Client: One helical arginine meets both a phenylalanine and a glutamate of my antibody Fv. It belongs to the target, a TetR/AcrR family transcriptional regulator from Chloroflexota: MPQKAKPEDRRIRRTRQLLQTALSELILEKGYEKVTVQDVIDRANVGRSTFYAHFESLDHLLLSGFEPLRAQFEDFLSGAEFDNESPWALSLTMFQQVQKQQGGFITLTHIQKFLYGYLLEHLKSSLPKRNKNIPPELLAHYVASSFIALMTWWIDNDYPLPAEKMNELFRQLVEPGTMALMMG

My starting design, the first baseline, is: VH: EVQLVESGAEVKKPGSSVKVSCMASGGNFDDYDFSWVRQAPGQGLEWMGGIDLFLERTNYAQKFQGRVTITADASTSTVYMELSSLRSEDTAVYYCARGRKIYLFNLPLYLIDVWGQGTTVTVSS VL: QSALTQPASLSGSPGQSITISCSGSSSDVRILNFVSWYQQHPGKAPKLIIYDVSKRPSGVSDRLSGSKSGTTASLTISGLQAEDEADYYCSSIGRRLLTVFGGGTKLTVL

Folding the sequences together gives this model.
Amino acid sequence: MPQKAKPEDRRIRRTRQLLQTALSELILEKGYEKVTVQDVIDRANVGRSTFYAHFESLDHLLLSGFEPLRAQFEDFLSGAEFDNESPWALSLTMFQQVQKQQGGFITLTHIQKFLYGYLLEHLKSSLPKRNKNIPPELLAHYVASSFIALMTWWIDNDYPLPAEKMNELFRQLVEPGTMALMMG
Amino acid sequence: EVQLVESGAEVKKPGSSVKVSCMASGGNFDDYDFSWVRQAPGQGLEWMGGIDLFLERTNYAQKFQGRVTITADASTSTVYMELSSLRSEDTAVYYCARGRKIYLFNLPLYLIDVWGQGTTVTVSS
Amino acid sequence: QSALTQPASLSGSPGQSITISCSGSSSDVRILNFVSWYQQHPGKAPKLIIYDVSKRPSGVSDRLSGSKSGTTASLTISGLQAEDEADYYCSSIGRRLLTVFGGGTKLTVL
């Protein structure tokens, strides 16, 4: 249930969003690899101690931008059970969002880190403990890396297929192998 | 159901200032982004600047930096735009506009979705 | 900032389709694939007709559609009617995430 926001909660949300916006602006200006914590705090007009009160690093700040996406998918998945369609709804949304930003906003490495963490969390909670033929870390890595391979090709070729078709192909390439491993 | 009502037309002398008001009704005033956009006679739309009430940030187009000031009064749900050192080229219709935030990976992008009726400012000797 | 280029004017006959282009520099538009379109009749405030490249607000006719390819966004009006005679502006996000308008297109019907 949502609760009324306190003034302190609003200030915390404002500060976090100022930092997130500053990072996004700087990424657009000069690329993530050239951005420093000093750049971000100067742009957001906050102190260095304020930055570290909210975030451990630039990577932590960048990945915090995925929190609304995670919440959106948790709403899709709010049923009592993980179903077989849920991972493919996430991957479809990722194709759609990357196309909207034309691949320039967030590095594919950070998309890979987000997908790996999300998949690992779900695989650890959903894989039967009695079936230990494959480490969940390996499967999460394989699926996340495969997604990035398709995404890279799609971007490099100027988006020749719709996001929905890319997601269908991604599922076709990945699901049969994962099903075979889970049965075996 | 958000409506924006701007103050009435103004006639000003060169070198003076004008302050246009925009009263917003409906919604949560403190969470909105407001923009000011002007249109000289026979010309296109020109974004002047905006205020993000949640982030408590103002941004101005470089052309107007130093001459424009945008403020808000939450107690009256009113946004103001003040343009100083007026010239005849500042004769235009001045629109206030409300932006709705659309998020791309937690990056707020602003969509202008509600426009005021416009305030005509005439600068003449 | 006139980073968005539109034709100054276009004309079409009733019943035909017409497409208004909006072209940006590759660095600005490719980074922020977010385009809106506004319709402005004489003496009136602009009205949002397309957002997020192709979405229509409630109450906007399905004769109006938006698309994007590369650095060019397009507004297509099918089945032209007299009421479509207006000025049309595209808008996107420029540097520092500030709003940028195109120069506008005057559409004449007949």
């Amino acid at each position: 249930m949502p609760q009324k926001a306190k003034p302190e909660d609003r200030r915390i949300r404002r500060t976090r969003q100022l930092l997130q916006t500053a990072l996004s602006e700087l990424i657009l200006e000069k690329g993530y690899e050239k951005v420093t914590v000093q750049d971000v705090i100067d742009r957001a007009n906050v102190g260095r101690s304020t930055f570290y009160a909210h975030f451990e690093s630039l990577d932590h700040l960048l990945l915090s931008g995925f929190e609304p996406l995670r919440a959106q998918f948790e709403d899709f998945l709010s049923g009592a059970e993980f179903d077989n369609e849920s991972p493919w709804a996430l991957s479809l949304t990722m194709f759609q969002q990357v196309q909207k930003q034309q691949g320039g906003f967030i590095t594919l490495t950070h998309i890979q880190k987000f997908l790996y963490g999300y998949l690992l969390e779900h695989l650890k909670s959903s894989l039967p403990k009695r079936n230990k033929n494959i480490p969940p870390e390996l499967l999460a890595h394989y699926v996340a890396s495969s997604f990035i391979a398709l995404m890279t090709w799609w971007i490099d070729n100027d988006y020749p297929l719709p996001a929905e078709k890319m997601n269908e192909l991604f599922r076709q390439l990945v699901e049969p192998g994962t099903m075979a491993l889970m049965m075996g | 159901e958000v409506q924006l009502v701007e103050s009435g037309a103004e006639v000003k002398k060169p070198g003076s200032s004008v302050k246009v008001s925009c009263m917003a009704s409906g919604g949560n005033f403190d969470d909105y982004d407001f923009s000011w956009v002007r249109q000289a006679p026979g010309q296109g739309l020109e974004w002047m600047g905006g205020i993000d009430l949640f982030l408590e940030r103002t941004n101005y187009a470089q052309k107007f930096q130093g001459r424009v000031t945008i403020t808000a009064d939450a107690s009256t749900s009113t946004v103001y735009m003040e343009l100083s050192s007026l010239r005849s080229e500042d004769t235009a219709v001045y629109y206030c506009a409300r932006g709705r935030k659309i998020y791309l990976f937690n990056l707020p992008l602003y969509l202008i979705d509600v426009w005021g009726q416009g305030t005509t400012v005439t600068v003449s000797s | 900032q006139s980073a968005l280029t539109q034709p100054a004017s276009l004309s079409g006959s009733p019943g035909q389709s017409i497409t208004i282009s909006c072209s940006g520099s590759s660095s600005d538009v490719r980074i922020l694939n977010f385009v809106s379109w506004y319709q402005q009749h004489p003496g009136k405030a602009p009205k949002l007709i397309i957002y997020d490249v192709s979405k229509r607000p409630s109450g906007v006719s399905d004769r109006l559609s938006g698309s994007k390819s590369g650095t060019t966004a397009s507004l297509t009006i099918s089945g032209l009617q007299a009421e479509d005679e207006a000025d049309y502006y595209c808008s996107s996000i420029g540097r520092r995430l500030l709003t940028v308008f195109g120069g506008g297109t005057k559409l004449t019907v007949l």

Consultant: That is target Arg14, contacted by VH Phe54 and Glu56, numbering each chain sequentially. All structures and outcomes here are model predictions, with no binding measurements behind them.

Client: Would VH Phe54Leu be expected to raise or lower binding?

Consultant: Lower it, most likely. In CDR-H2, Phe54 rests against target Arg10, Arg13, Arg14 and Gln17, with a backbone hydrogen bond to Arg14. The variant cannot be placed confidently. Leucine may lack the flat face that suits arginine side chains.

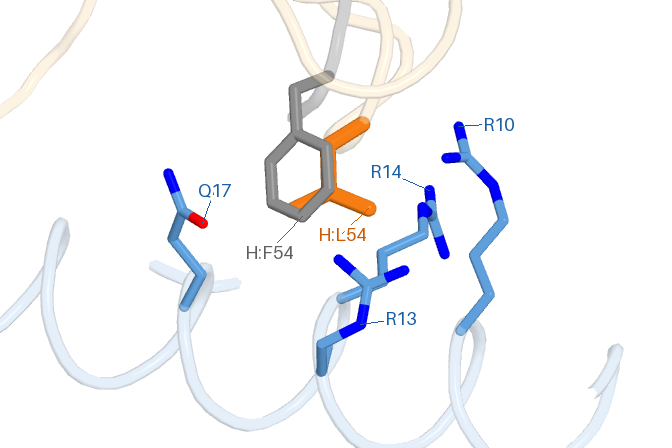
VH Phe54Leu beside target Arg10, Arg13, Arg14 and Gln17, with the old side chain gray, the new orange and target residues blue. The close-ups each come from a single predicted structure, whose polar contacts are dashed; the description keeps to bonds found in a majority of the models.

Client: Should we expect VH Phe54Glu to improve the binder?

Consultant: No, expect a steep decline, with no reliable pose. Glutamate could pair with those arginines, but charge apparently cannot substitute for the ring's packing.

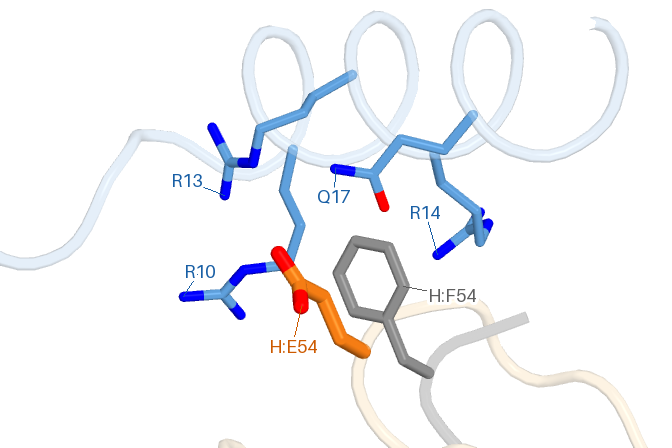
VH Phe54Glu beside target Arg10, Arg13, Arg14 and Gln17.

Client: How would you categorise VL Leu98Arg?

Consultant: Affinity-enhancing, by prediction, and it joins the baseline. Neither side chain at this CDR-L3 position touches the target consistently, so contacts leave the gain unexplained.

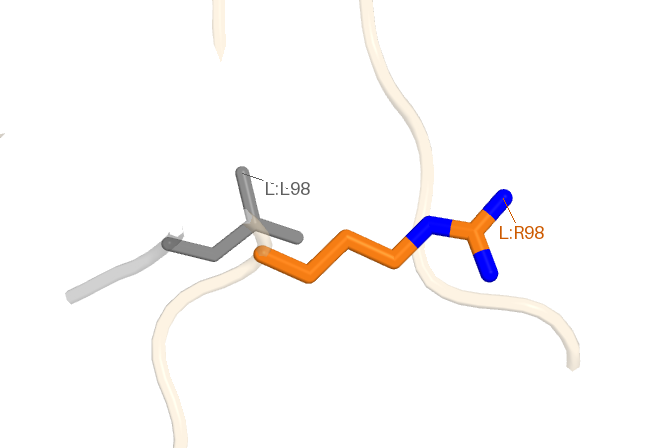
VL Leu98Arg, with no target residue near enough to show.

Client: Is VH Leu55Tyr likely to strengthen binding?

Consultant: No, it probably weakens it greatly. Leu55 in CDR-H2 lies against target Gln17 and Leu18, while the variant's placement is uncertain. Tyrosine may be too bulky against that helix.

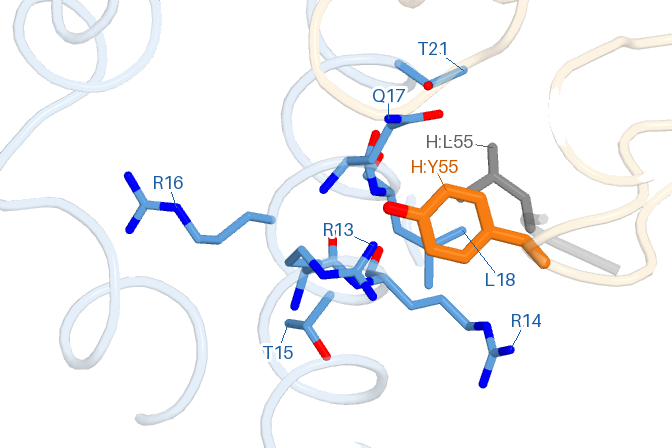
VH Leu55Tyr, laid onto the earlier design's pose, near target Arg14, Gln17 and Leu18.

Client: What is the net effect of VH Leu109Arg?

Consultant: A predicted net loss in binding. Leu109 in CDR-H3 only grazes target Ser24. Arginine hydrogen-bonds to target Gln97, and further hydrogen bonds appear elsewhere, but VH Leu104 leaves target Phe105 and VH Leu107 leaves Ser24. That lost packing may outweigh the polar gains.

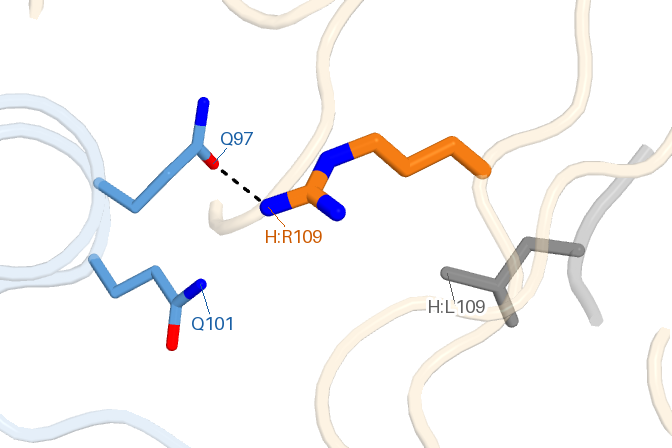
VH Leu109Arg near target Gln97 and Gln101, with the old binder laid onto the new pose.

Client: Which binds more tightly, VL Leu97Tyr or the baseline?

Consultant: Neither; they look equivalent in the model, so leucine stays. This CDR-L3 residue keeps target Glu25 and trades Ser24 for Leu28, seemingly an even exchange. VL Arg96 also loses its like-charge approach to target Arg43, without evident benefit.

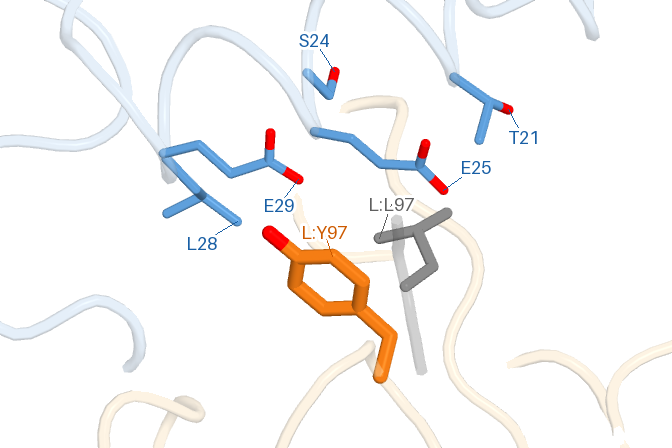
VL Leu97Tyr near target Ser24, Glu25 and Leu28.

Client: Would VH Phe54Trp raise or lower predicted binding?

Consultant: Lower it sharply, most likely. No dependable pose replaces the phenylalanine's fit among the target arginines and Gln17. Aromatic character alone seems insufficient, and the double ring may be too large.

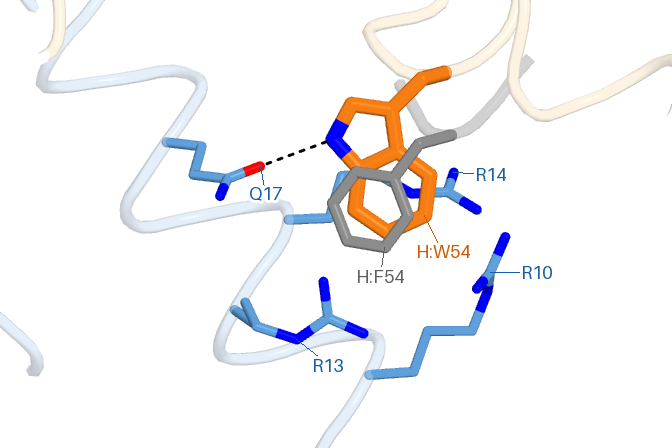
VH Phe54Trp beside target Arg10, Arg13, Arg14 and Gln17.

Client: If we introduce VH Phe54His, should the binder improve?

Consultant: No, expect a large decline, again without a trustworthy pose. Histidine is smaller and more polar. Together, these replacements suggest that the arginine patch selects for both phenylalanine's size and its nonpolar face.

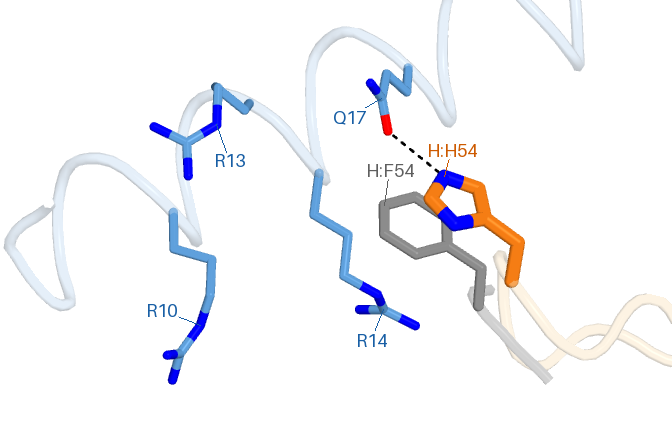
VH Phe54His beside target Arg10, Arg13, Arg14 and Gln17.

Client: Is VH Leu107Glu enhancing, reducing or neutral for affinity?

Consultant: Strongly affinity-reducing, the model predicts. Leu107 in CDR-H3 nestles against target Leu23, Ser24, Leu62 and Phe105. The variant's position is unresolved, but burying a charge in such oily surroundings would plausibly be costly.

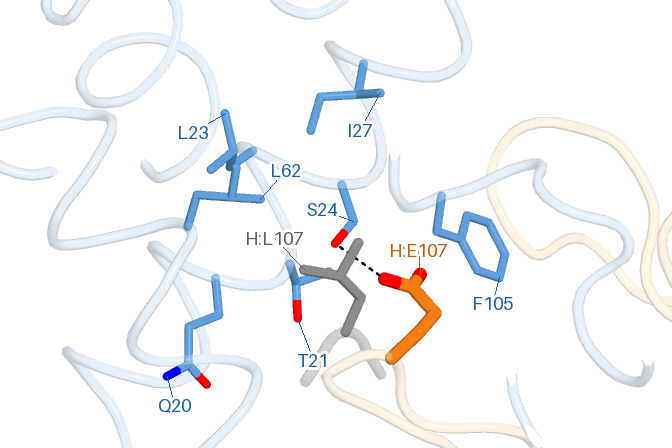
VH Leu107Glu near target Leu23, Ser24, Leu62 and Phe105.

Client: Is VH Arg57Gly likely to strengthen binding?

Consultant: No, it probably weakens it severely. Arg57 in CDR-H2 lies along target Leu18 and forms a salt bridge with Glu25. Glycine has no side chain for either job, and no convincing pose emerges.

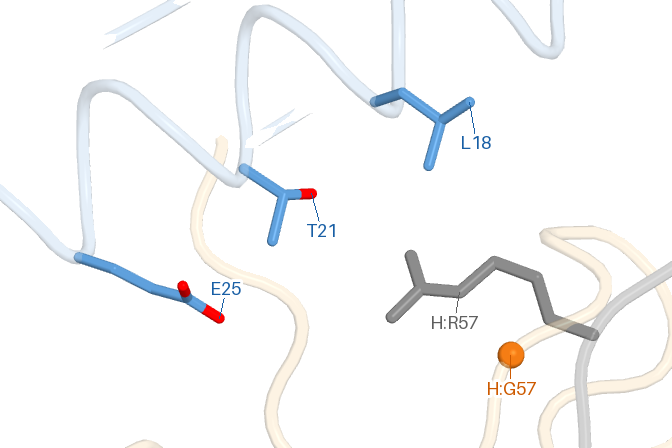
VH Arg57Gly near target Leu18, Thr21 and Glu25.

Client: What net effect does VH Arg57His have?

Consultant: A large computed loss, with the pose uncertain. Histidine is shorter and mostly uncharged, so reaching past target Leu18 to Glu25 seems to take both length and positive charge.

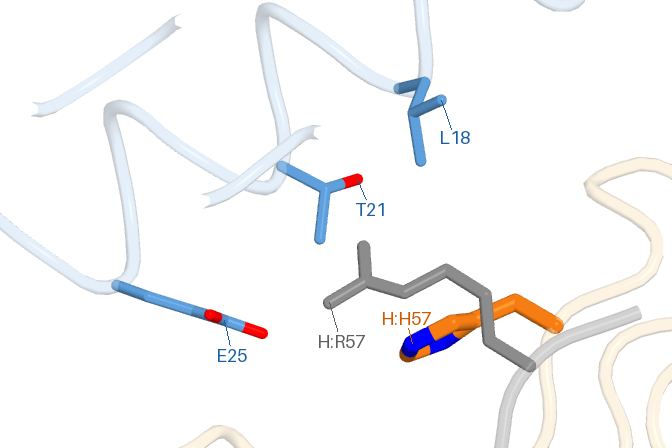
VH Arg57His near target Leu18, Thr21 and Glu25.

Client: Between VH Tyr103Val and the baseline, which binds more tightly?

Consultant: The baseline, by a wide predicted margin. Tyr103 in CDR-H3 hydrogen-bonds to target Lys100 through its backbone, which valine could also do, so that contact does not explain the result. The variant has no settled pose; perhaps branched valine alters the loop's shape.

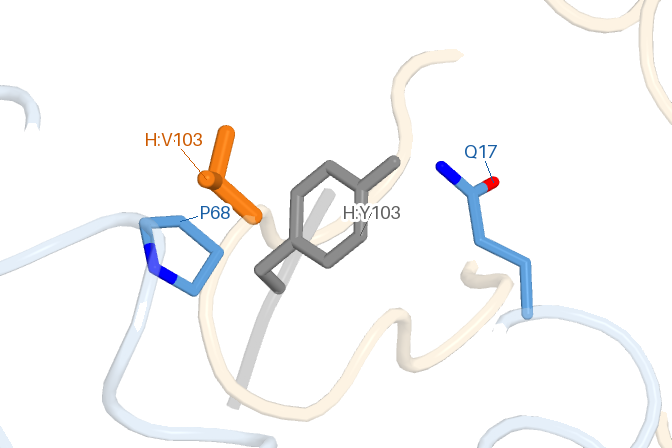
VH Tyr103Val near target Gln17 and Pro68.

Client: Would VH Asn106Phe be expected to raise or lower binding?

Consultant: Raise it, most likely, and it enters the baseline. Asn106 in CDR-H3 touches target Gln20 and Gly65 and hydrogen-bonds with Leu61, Leu62 and Ser64. Phenylalanine gives up those bonds and sits against Gln20, Ser24, Leu62, Gly65 and Ile106. The pose shifts, bringing VH Phe105 onto target Val98 and VH Leu107 onto target Leu28. Filling this partly hydrophobic site appears worth more than the hydrogen bonds.

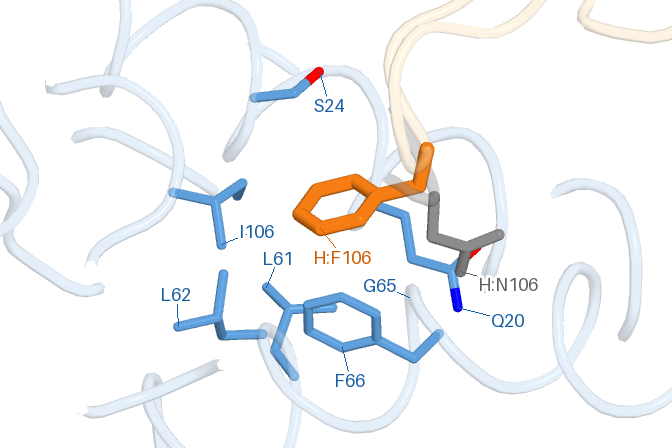
VH Asn106Phe among target Gln20, Ser24, Leu62, Gly65 and Ile106.

Client: Should we expect improvement from VH Leu107Ile?

Consultant: No, expect a decline. Leucine now meets target Ser24, Leu28 and Phe105, whereas isoleucine keeps only Ser24. VH Phe105 also loses touch with target Phe105. Both side chains are hydrophobic, so shape seems to matter too.

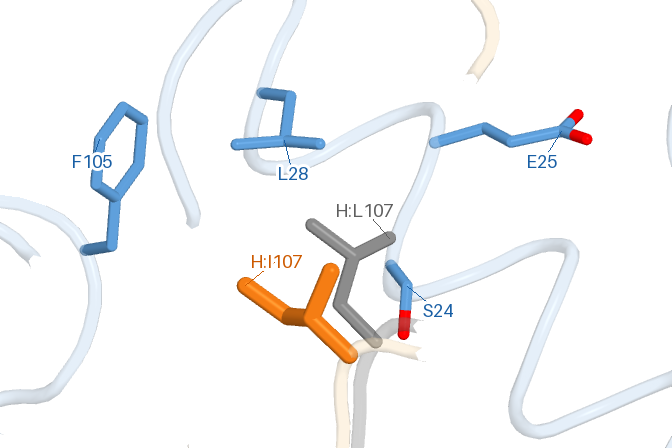
VH Leu107Ile near target Ser24, Leu28 and Phe105.

Client: How would you categorise VL Arg96Lys?

Consultant: Affinity-neutral in the prediction, so arginine stays. Arg96 in CDR-L3 forms a salt bridge with target Glu29 but sits near positively charged Arg43. Lysine makes no lasting contact, so the lost attraction and repulsion may cancel.

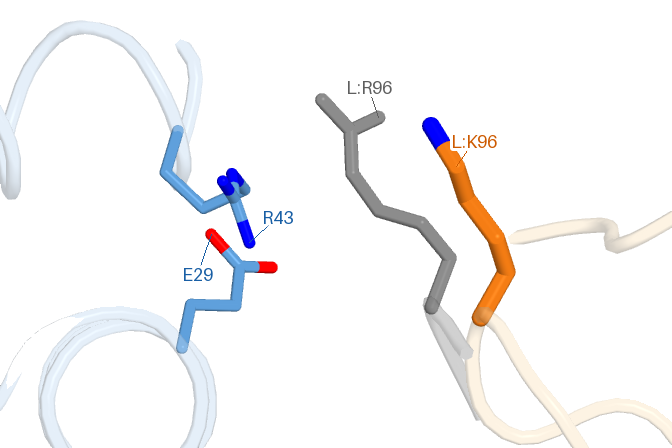
VL Arg96Lys near target Glu29 and Arg43.

Client: Is VH Gly99Leu likely to strengthen binding?

Consultant: Yes, likely, and it is carried forward. Neither residue at this CDR-H3 position holds a target contact, so I infer an indirect effect, perhaps a firmer loop. VH Leu107 trades target Leu28 for Glu25, VL Arg95 also meets Glu25, and VL Asn33 gains a backbone hydrogen bond to target Lys100. Meanwhile, VH Asp30 and Asp31 release target Arg10.

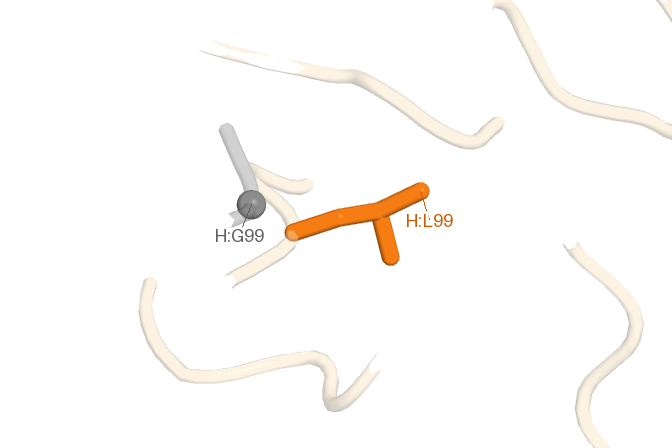
VH Gly99Leu, with no target residue near enough to show.

Client: What is the net effect of VL Arg96Lys on this baseline?

Consultant: A large predicted loss. Both residues touch target Glu25 and lie near Arg43, and lysine even adds a salt bridge to Glu29. However, VL Arg95 abandons Glu25 and Glu29 for Leu28, and VH Leu107 loses Glu25. Disturbing these contacts, which come with VH Gly99Leu, may explain why a previously neutral replacement now hurts.

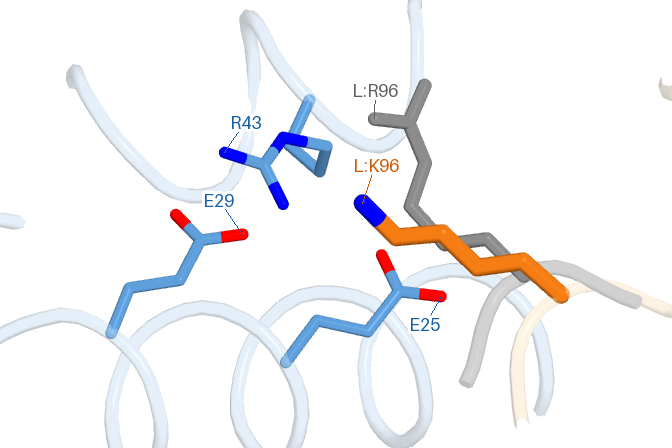
VL Arg96Lys near target Glu25, Glu29 and Arg43.

Client: Which design comes out best overall?

Consultant: VL Leu98Arg combined with VH Gly99Leu/Asn106Phe. It is predicted to bind far better than the start, with moderate confidence in its interface: VH: EVQLVESGAEVKKPGSSVKVSCMASGGNFDDYDFSWVRQAPGQGLEWMGGIDLFLERTNYAQKFQGRVTITADASTSTVYMELSSLRSEDTAVYYCARLRKIYLFFLPLYLIDVWGQGTTVTVSS VL: QSALTQPASLSGSPGQSITISCSGSSSDVRILNFVSWYQQHPGKAPKLIIYDVSKRPSGVSDRLSGSKSGTTASLTISGLQAEDEADYYCSSIGRRLRTVFGGGTKLTVL

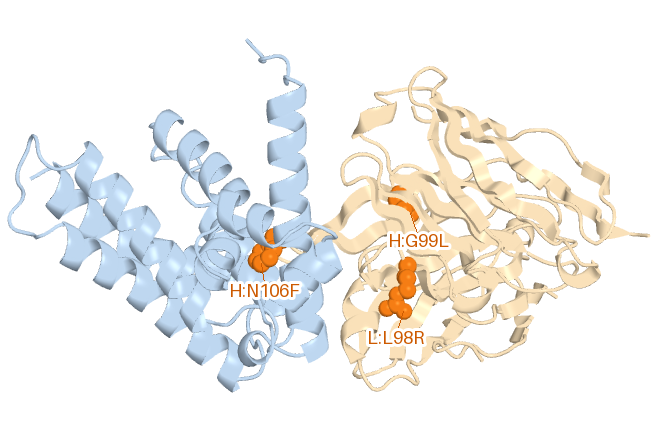
The final complex, target pale blue and binder pale orange, with changed side chains as orange spheres.

Client: What does this target want from a binder?

Consultant: The predictions favor a hydrophobic CDR-H3: VH Phe105 against target Phe66, Val98 and Ile111, VH Phe106 against target Leu62 and Ile106, and VH Leu107 against target Ser24 and Phe105. In CDR-H2, they favor Phe54 on the target arginines, compact Leu55 beside it, and long, positive Arg57 reaching target Glu25.

Around that core, the modelled salt bridges join VH Glu56 to target Arg14, VL Asp52 to target Lys100 and VL Arg95 to target Glu29. VH Leu99 and VL Arg98 seem to help indirectly.

The predictions argue against charge at VH positions 107 and 109, isoleucine at 107, valine at 103, extra bulk at 55, shortening VH Arg57 and replacing VH Phe54. With VH Leu99 present, they also favor keeping VL Arg96 over lysine.